# Side-chain substitutions in a minibinder against adenylate kinase

The site on adenylate kinase from the Parcubacteria group poses a mixed chemical problem. Arginines, lysines and acidic residues lie among leucines, valines and isoleucines, so a binder must cover nonpolar surface while leaving each nearby charge with a partner or with access to water.

Target sequence: MFRIILLGPQGSGKGTQAELLSKKFHIPNLSMGQLLREEVAEKTVLGEQIEEILCKGDLVPETVTTQVLKKRLSQPDTQDGWIIDGFPRMMAQYETFTFGHPTHVIVLDIPRKETIQRLYGRLTCDRCGMIGNVYQGTIVGDTCPKCGGVFTKRDDDKPEAIDRRLEVYTTQTKPVIEAYRSEGIVIEINGTGSIEEVFERILDTLSL

Starting minibinder, 72 residues: MRDFISEEKFEELIDYFLEEFHDYALNNGYSDPEFTRKELEHFAKRFVEYADDYDDAKDKFEAFLNFLMLDQ

The two are predicted to dock like this:
Amino acid sequence: MFRIILLGPQGSGKGTQAELLSKKFHIPNLSMGQLLREEVAEKTVLGEQIEEILCKGDLVPETVTTQVLKKRLSQPDTQDGWIIDGFPRMMAQYETFTFGHPTHVIVLDIPRKETIQRLYGRLTCDRCGMIGNVYQGTIVGDTCPKCGGVFTKRDDDKPEAIDRRLEVYTTQTKPVIEAYRSEGIVIEINGTGSIEEVFERILDTLSL
Amino acid sequence: MRDFISEEKFEELIDYFLEEFHDYALNNGYSDPEFTRKELEHFAKRFVEYADDYDDAKDKFEAFLNFLMLDQ
């Protein structure tokens, strides 16, 4: 039985790896962002609470976020294992996560420079608008295969927001990793390389 | 619709946040579900209702987007 928490900075590819593990082991992938989006989109009681709080410019209480996950983990399809992506992200969430115990905490490690490259990875064809991605091998100046235009970086991508997100990870999420490390269930994976290479490293560590 | 936002500016706001959701998902390997355009219109109307002006509406919508992209 696998009960996996995936952690890593934004841009580390944790969502991609979570989806691959979900397919491999036939266990649900519980992306915290996706669960929050579903609650809001489906206009559930929790979703209406989140929307109302945010419309008023208020901060969403951590207890509301935790209730969304708790509701999901009560479903029958999670009883034989699960993957959680994006929770816990801070000690407050770690302390409230009493309704599930992970068997493994997988931490995707990538250098800060590579994380920035991945987050800045969107390129757009200047003629037809086709999307390219530096992480998938597209380079600024490449010829668009659809129309022959040129891939460029959009002006509205902001490096300061990326820096802030990485700082949040360093200050808020790394203490959670250390708490799980003291429990002896942390596995650190080199997150560099192709999607397939990272996935094979994860499987090797899980003795599969 | 509130009088500080034109229908054209409202549509631009929605287009901007559709692309922001797509970019976030692509860069992090997330896929479904994404909000439909109709769902984003609903949210934008709610934020415009509570906002003092266009910049405040945009700020509230950006905070909402950031929360749902799990930058909390």

All structures and binding outcomes here are computed predictions, untested by experiment. Each mutant is made from, and compared with, the incumbent, meaning the best design so far. Residues belong to the binder unless assigned to the target.

## Tyr16→Arg, Gly29→Ser, Phe35→Gln and Lys60→Thr

This mutant is expected to be a much weaker binder and is discarded. In the incumbent, Phe35 lies against target Arg37, Val40 and Ala41, and Lys60 against target Cys55. Gly29 only grazes the target, and Tyr16 has no lasting contact. The mutant cannot be placed reliably. Losing the aromatic loop contact is a plausible cause, but no substitution is isolated.

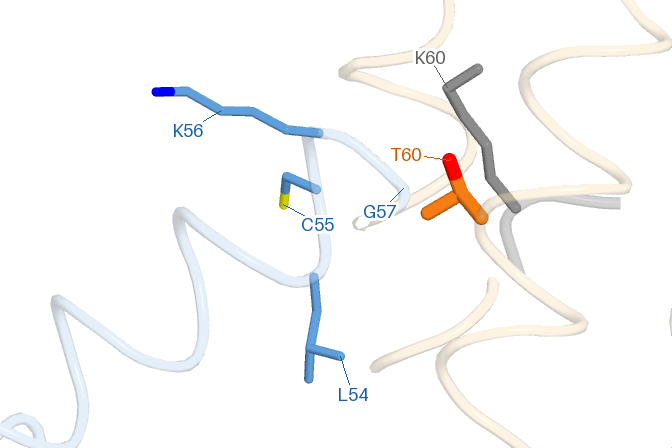
Lys60→Thr beside target Cys55 and Lys56, with the old side chain gray, the new one orange and target residues blue. Each close-up shows one of several predicted models, with close polar atoms joined by dashes; the text follows the consensus of the predictions, so the two can differ.

## Arg46→Phe and Leu70→Asp

A weaker binder is predicted, so the incumbent stays. Arg46, in helix 2, forms a salt bridge with target Glu51, while the Leu70 backbone, in helix 3, hydrogen-bonds to target Arg89. The mutant's position is uncertain. Phenylalanine cannot keep the salt bridge and aspartate is costly to bury, so either could be responsible.

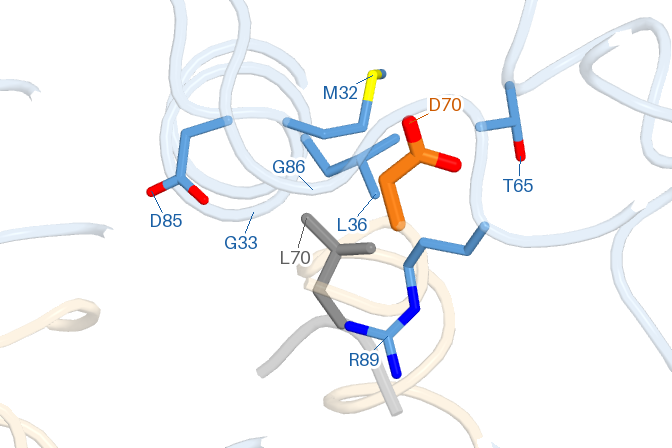
Leu70→Asp, laid onto the earlier pose, near target Met32, Asp85 and Arg89.

## Lys45→Thr

Expected binding is essentially unchanged, and the substitution is not kept. Neither side chain at this helix 2 position engages the target consistently, which probably explains the tolerance.

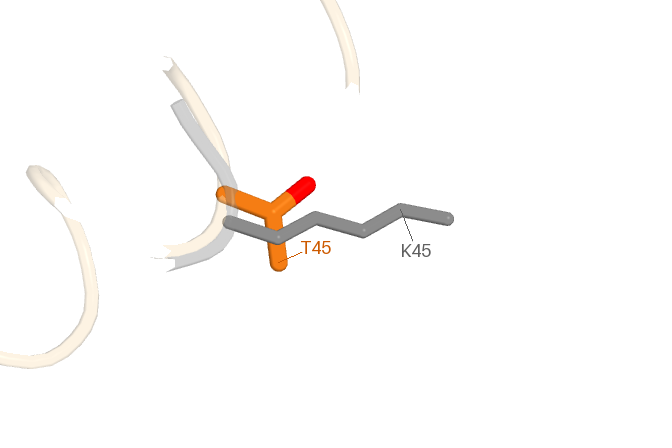
Lys45→Thr, with no target residue close enough to draw.

## Gln72→Val

The mutant is predicted to bind about as well as the incumbent, which stays. Both terminal residues merely brush target Arg89. Salt bridges appear from Glu20 to target Arg165 and from Asp71 to target Lys14, without evident net benefit.

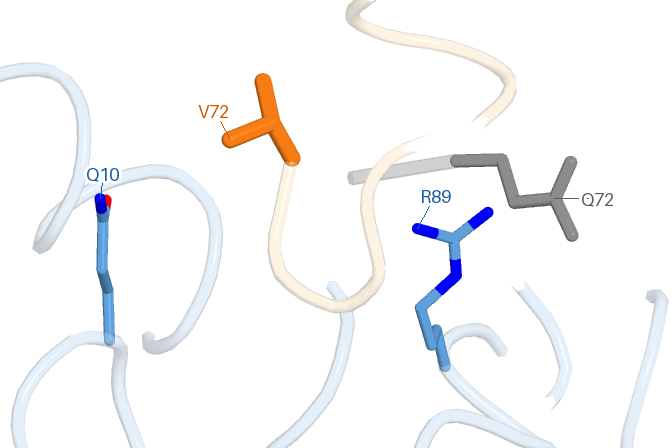
Gln72→Val near target Gln10 and Arg89, with the old binder laid onto the new pose.

## Phe67→Leu

Leucine is expected to give a weaker binder and is rejected. Phe67 reaches from helix 3 into a nonpolar cluster of target Leu36, Ile50, Leu54 and Val60. No dependable complex emerges for the mutant, but the smaller side chain presumably fills this space less well.

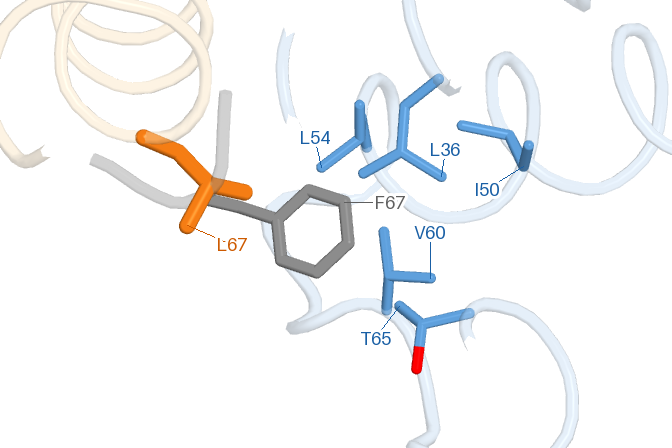
Phe67→Leu among target Leu36, Ile50, Leu54 and Val60.

## Phe35→His and Lys60→Glu

Predicted binding is far weaker, and the pair is dropped. Histidine puts a more polar ring where Phe35 meets target Arg37, Val40 and Ala41, and glutamate reverses the charge beside target Cys55. Either might disturb the interface, and the modelled complex is too uncertain to distinguish them.

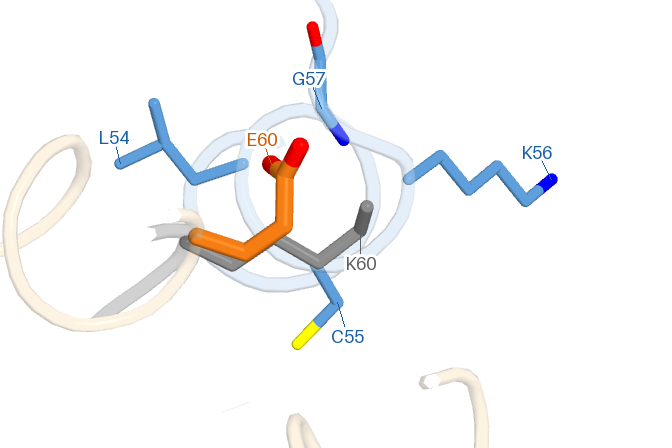
Lys60→Glu, laid onto the earlier pose, near target Cys55 and Lys56.

## Phe64→Tyr

This mutant is expected to bind more weakly and is set aside. Phe64, in helix 3, rests against target Val40 and Leu54. The mutant has no trustworthy placement, but an added hydroxyl may be poorly accommodated by these nonpolar neighbours.

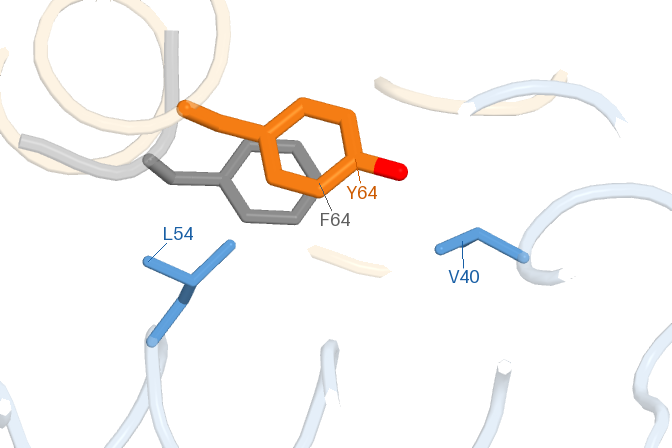
Phe64→Tyr beside target Val40 and Leu54.

## His42→Arg

Arginine is expected to make a stronger binder, and this mutant becomes the incumbent. His42, in helix 2, hydrogen-bonds to target Lys43 and Glu51. Arg42 forms a salt bridge with target Glu51, hydrogen-bonds to the backbone of target Val40 and lies along target Lys43. Its reach and charge apparently outweigh repulsion from that lysine. Further salt bridges join Glu34 to target Arg37 and Arg46 to target Glu48.

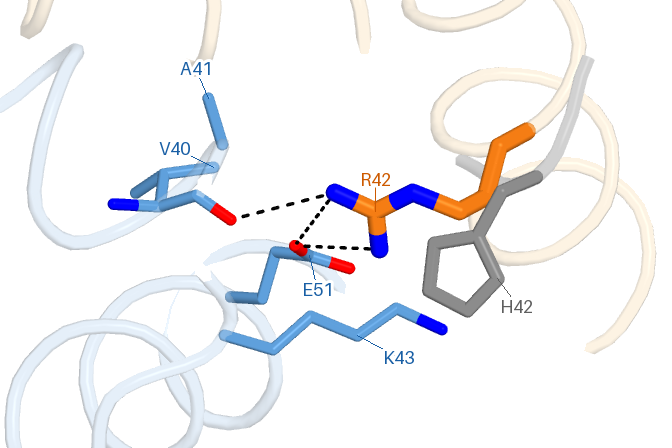
His42→Arg with target Val40, Lys43 and Glu51.

## Glu34→Arg, Phe35→Asp, Glu62→Asp and Phe67→Glu

The prediction is a much weaker binder, and none of these substitutions is retained. Glu34 pairs with target Arg37, which Phe35 also touches, while Phe67 occupies the nonpolar cluster and Glu62 has no stable partner. The mutant's binding mode is unresolved. Charge reversal at position 34 and replacement of the rings with acids are all plausible liabilities.

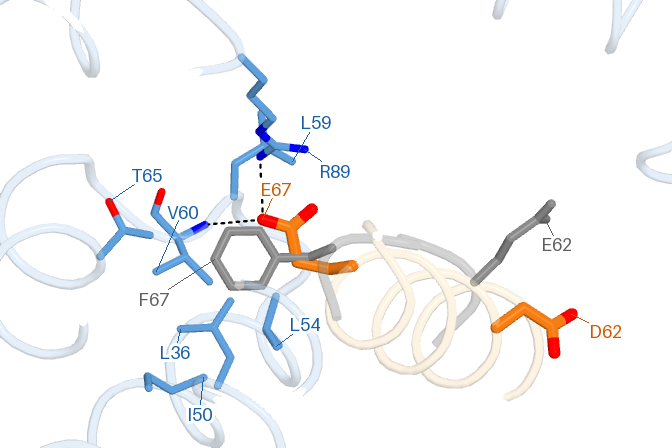
Phe67→Glu and Glu62→Asp with target Leu36, Ile50, Leu54, Val60 and Arg89.

## Asp32→Glu and Gln72→Tyr

Little change in binding is expected, and the incumbent remains. Loop position 32 makes no sustained contact with either acid. Tyr72 keeps a hydrogen bond to target Arg89 and also leans against it, and Glu19 pairs with target Arg154, yet these additions bring no clear advantage.

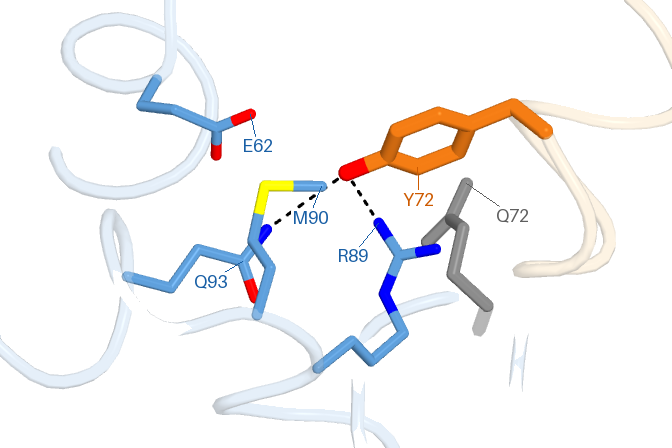
Gln72→Tyr near target Arg89, Met90 and Gln93, with the old binder laid onto the new pose.

## Asp23→Tyr and Gln72→Tyr

This pair leaves predicted binding about level and is not adopted. In helix 1, position 23 trades a salt bridge with target Arg122 for packing against target Arg122 and Ile131 and a hydrogen bond to the backbone of target Arg118. Position 72 trades its hydrogen bond for packing against target Arg89 and Val168. Gains and losses may cancel.

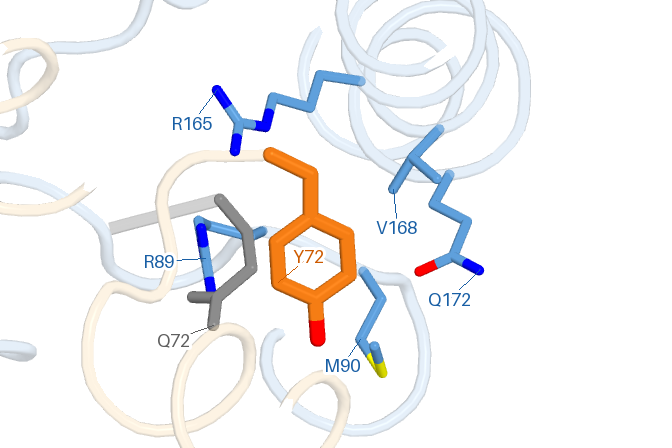
Gln72→Tyr near target Arg89, Arg165 and Val168.

## Glu20→Asp

A far weaker binder is expected, so Glu20 stays. This helix 1 residue has no persistent target contact in the incumbent, and the mutant cannot be positioned with confidence. The contacts do not explain why a slightly shorter acid costs so much.

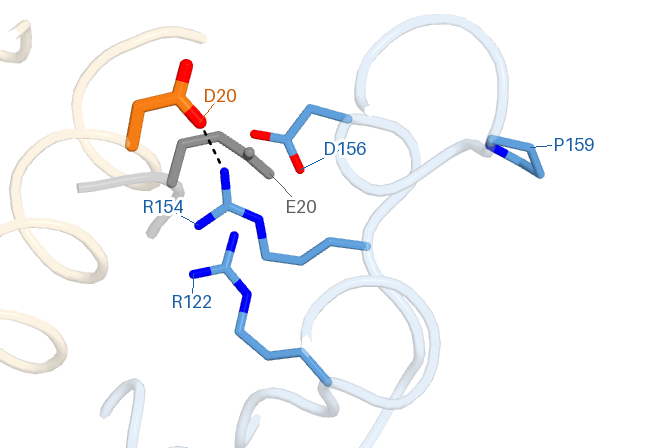
Glu20→Asp near target Arg122, Arg154 and Asp156.

## Asp23→Tyr, Asn27→Met, Phe47→Ile and Gln72→Tyr

Together these are expected to yield a stronger binder, and all are carried forward. Tyr23 gives up the aspartate's salt bridge, covers target Arg122 and Ile131, and hydrogen-bonds to target Asn133 and the backbone of target Leu119. Met27 lies against target Arg118, whereas Asn27 hardly reached the target. Ile47 retains contact with target Cys55 but not Leu54, and Tyr72 rests on target Arg89. Elsewhere, Tyr16 and Glu19 engage target Arg154, while Glu34 loses its salt bridge.

The tyrosine pair alone is neutral, so the gain seems to need Met27, Ile47 or both, possibly acting with the tyrosines.

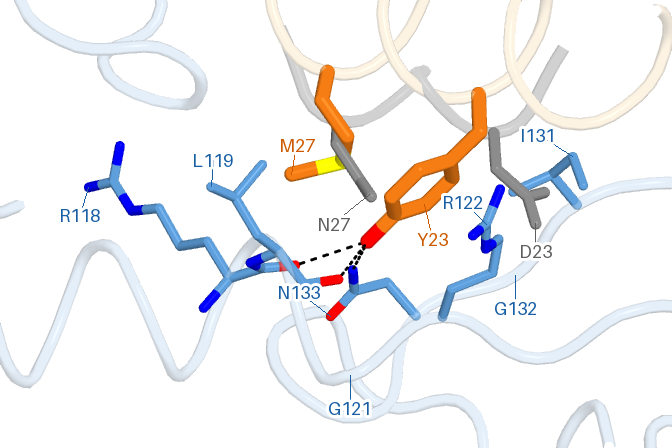
Asp23→Tyr and Asn27→Met with target Arg118, Leu119, Arg122, Ile131 and Asn133.

## Arg46→Met and Tyr72→Trp

Binding is predicted to weaken sharply, and the incumbent stands. Met46 still touches target Glu51 and Cys55 but forfeits arginine's salt bridges to target Glu48, Glu51 and Glu52. Trp72 keeps contact with target Arg89 and adds target Gln10. Lost charge pairing is the likelier cause, although tryptophan's effect is not separated.

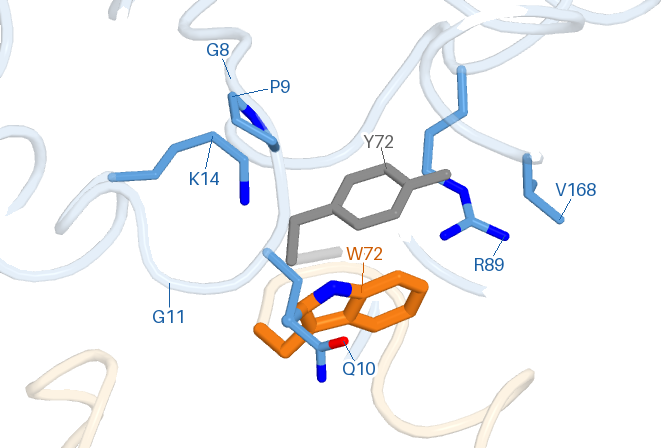
Tyr72→Trp near target Gln10, Lys14 and Arg89.

## Tyr16→Phe, Asn28→His, Ile47→Trp and Tyr72→Trp

This combination is expected to be a much weaker binder and is discarded. In the incumbent, Tyr16 meets target Arg154 and Asp156, Asn28 hydrogen-bonds to the backbone of target Gly11, and Ile47 and Tyr72 touch target Cys55 and Arg89, respectively. The larger rings may crowd the interface, but without a reliable complex this is conjecture.

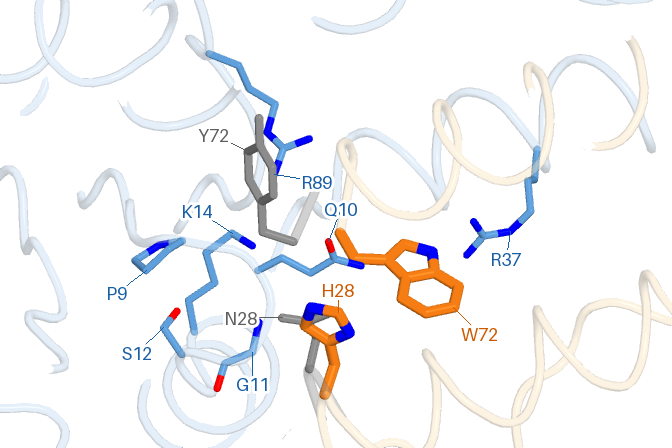
Tyr72→Trp and Asn28→His with target Gln10, Gly11, Lys14 and Arg89.

## Pro33→Asn and Phe64→Tyr

The expected result is a weaker binder, and neither substitution is kept. Asn33 loses the proline's loop contact with target Gln34. Phe64 touches target Glu51, Leu54 and Cys55, of which Tyr64 keeps only the leucine, and Arg42 loses its hydrogen bond to target Val40. This agrees with the earlier Tyr64 result, though Asn33 may contribute.

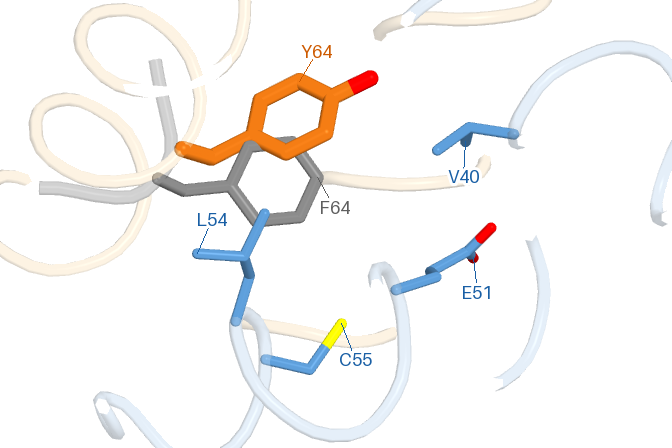
Phe64→Tyr with target Val40, Glu51, Leu54 and Cys55.

## Phe64→Met and Met69→Tyr

This mutant is predicted to be a stronger binder and replaces the incumbent. Met64 retains only the contact with target Leu54, while Tyr69, also in helix 3, settles against target Arg37, which Met69 only skimmed. Tyr16 gains a hydrogen bond to target Arg154, Tyr30 shifts from target Gly15 and Asp85 to target Gln34, and Asn28 releases target Gly11.

Met64 and Tyr64 have the same contact, so contacts alone do not distinguish them. A flexible side chain without a hydroxyl may fit better, or Tyr69 may supply the gain.

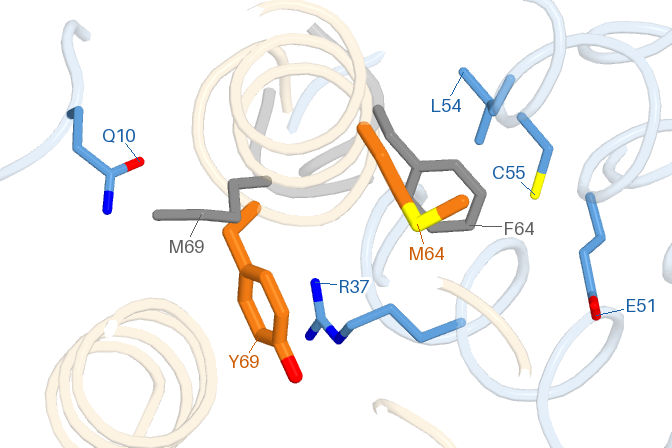
Phe64→Met and Met69→Tyr with target Arg37, Glu51, Leu54 and Cys55.

## The final design

The best design carries Asp23→Tyr, Asn27→Met, His42→Arg, Phe47→Ile, Phe64→Met, Met69→Tyr and Gln72→Tyr. It is expected to be a much stronger binder than the start, and its interface is modelled with confidence.

Final sequence: MRDFISEEKFEELIDYFLEEFHYYALMNGYSDPEFTRKELERFAKRIVEYADDYDDAKDKFEAMLNFLYLDY

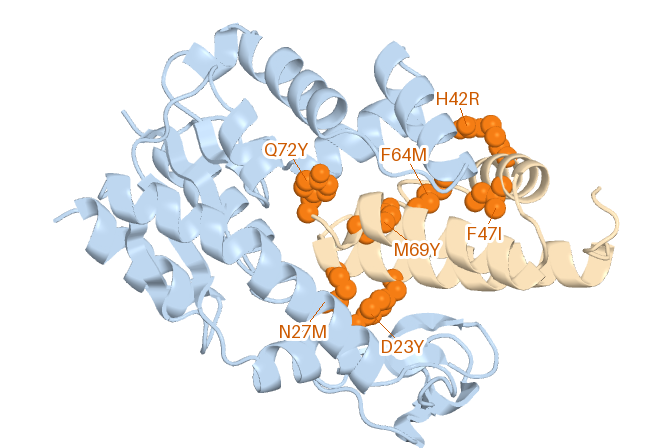
The final complex, with the target pale blue, the binder pale orange and side chains that differ from the start as orange spheres.

## What this target wants from a binder

The predictions favor arginines at binder positions 42 and 46, facing the acidic patch of target Glu48, Glu51 and Glu52. Arg42 is the only improvement shown in isolation. They also favor phenylalanine at position 67, against target Leu36, Ile50, Leu54 and Val60, and probably at position 35, against target Arg37, Val40 and Ala41.

Around the target's arginines, the favored design combines acids at positions 19, 20, 34 and 62 with tyrosines at 16, 23, 69 and 72, whose rings can lie along long charged side chains. Tyr23, Met27, Ile47, Met64, Tyr69 and Tyr72 are supported only in combination.

The predictions argue directly against leucine at 67, tyrosine at 64 and aspartate at 20, the last showing that a residue without evident contacts is not necessarily free to change. Combined mutants also suggest avoiding polar replacements for Phe35, loss of positive charge at 46 or 60, an acid at 67 and tryptophan at 72.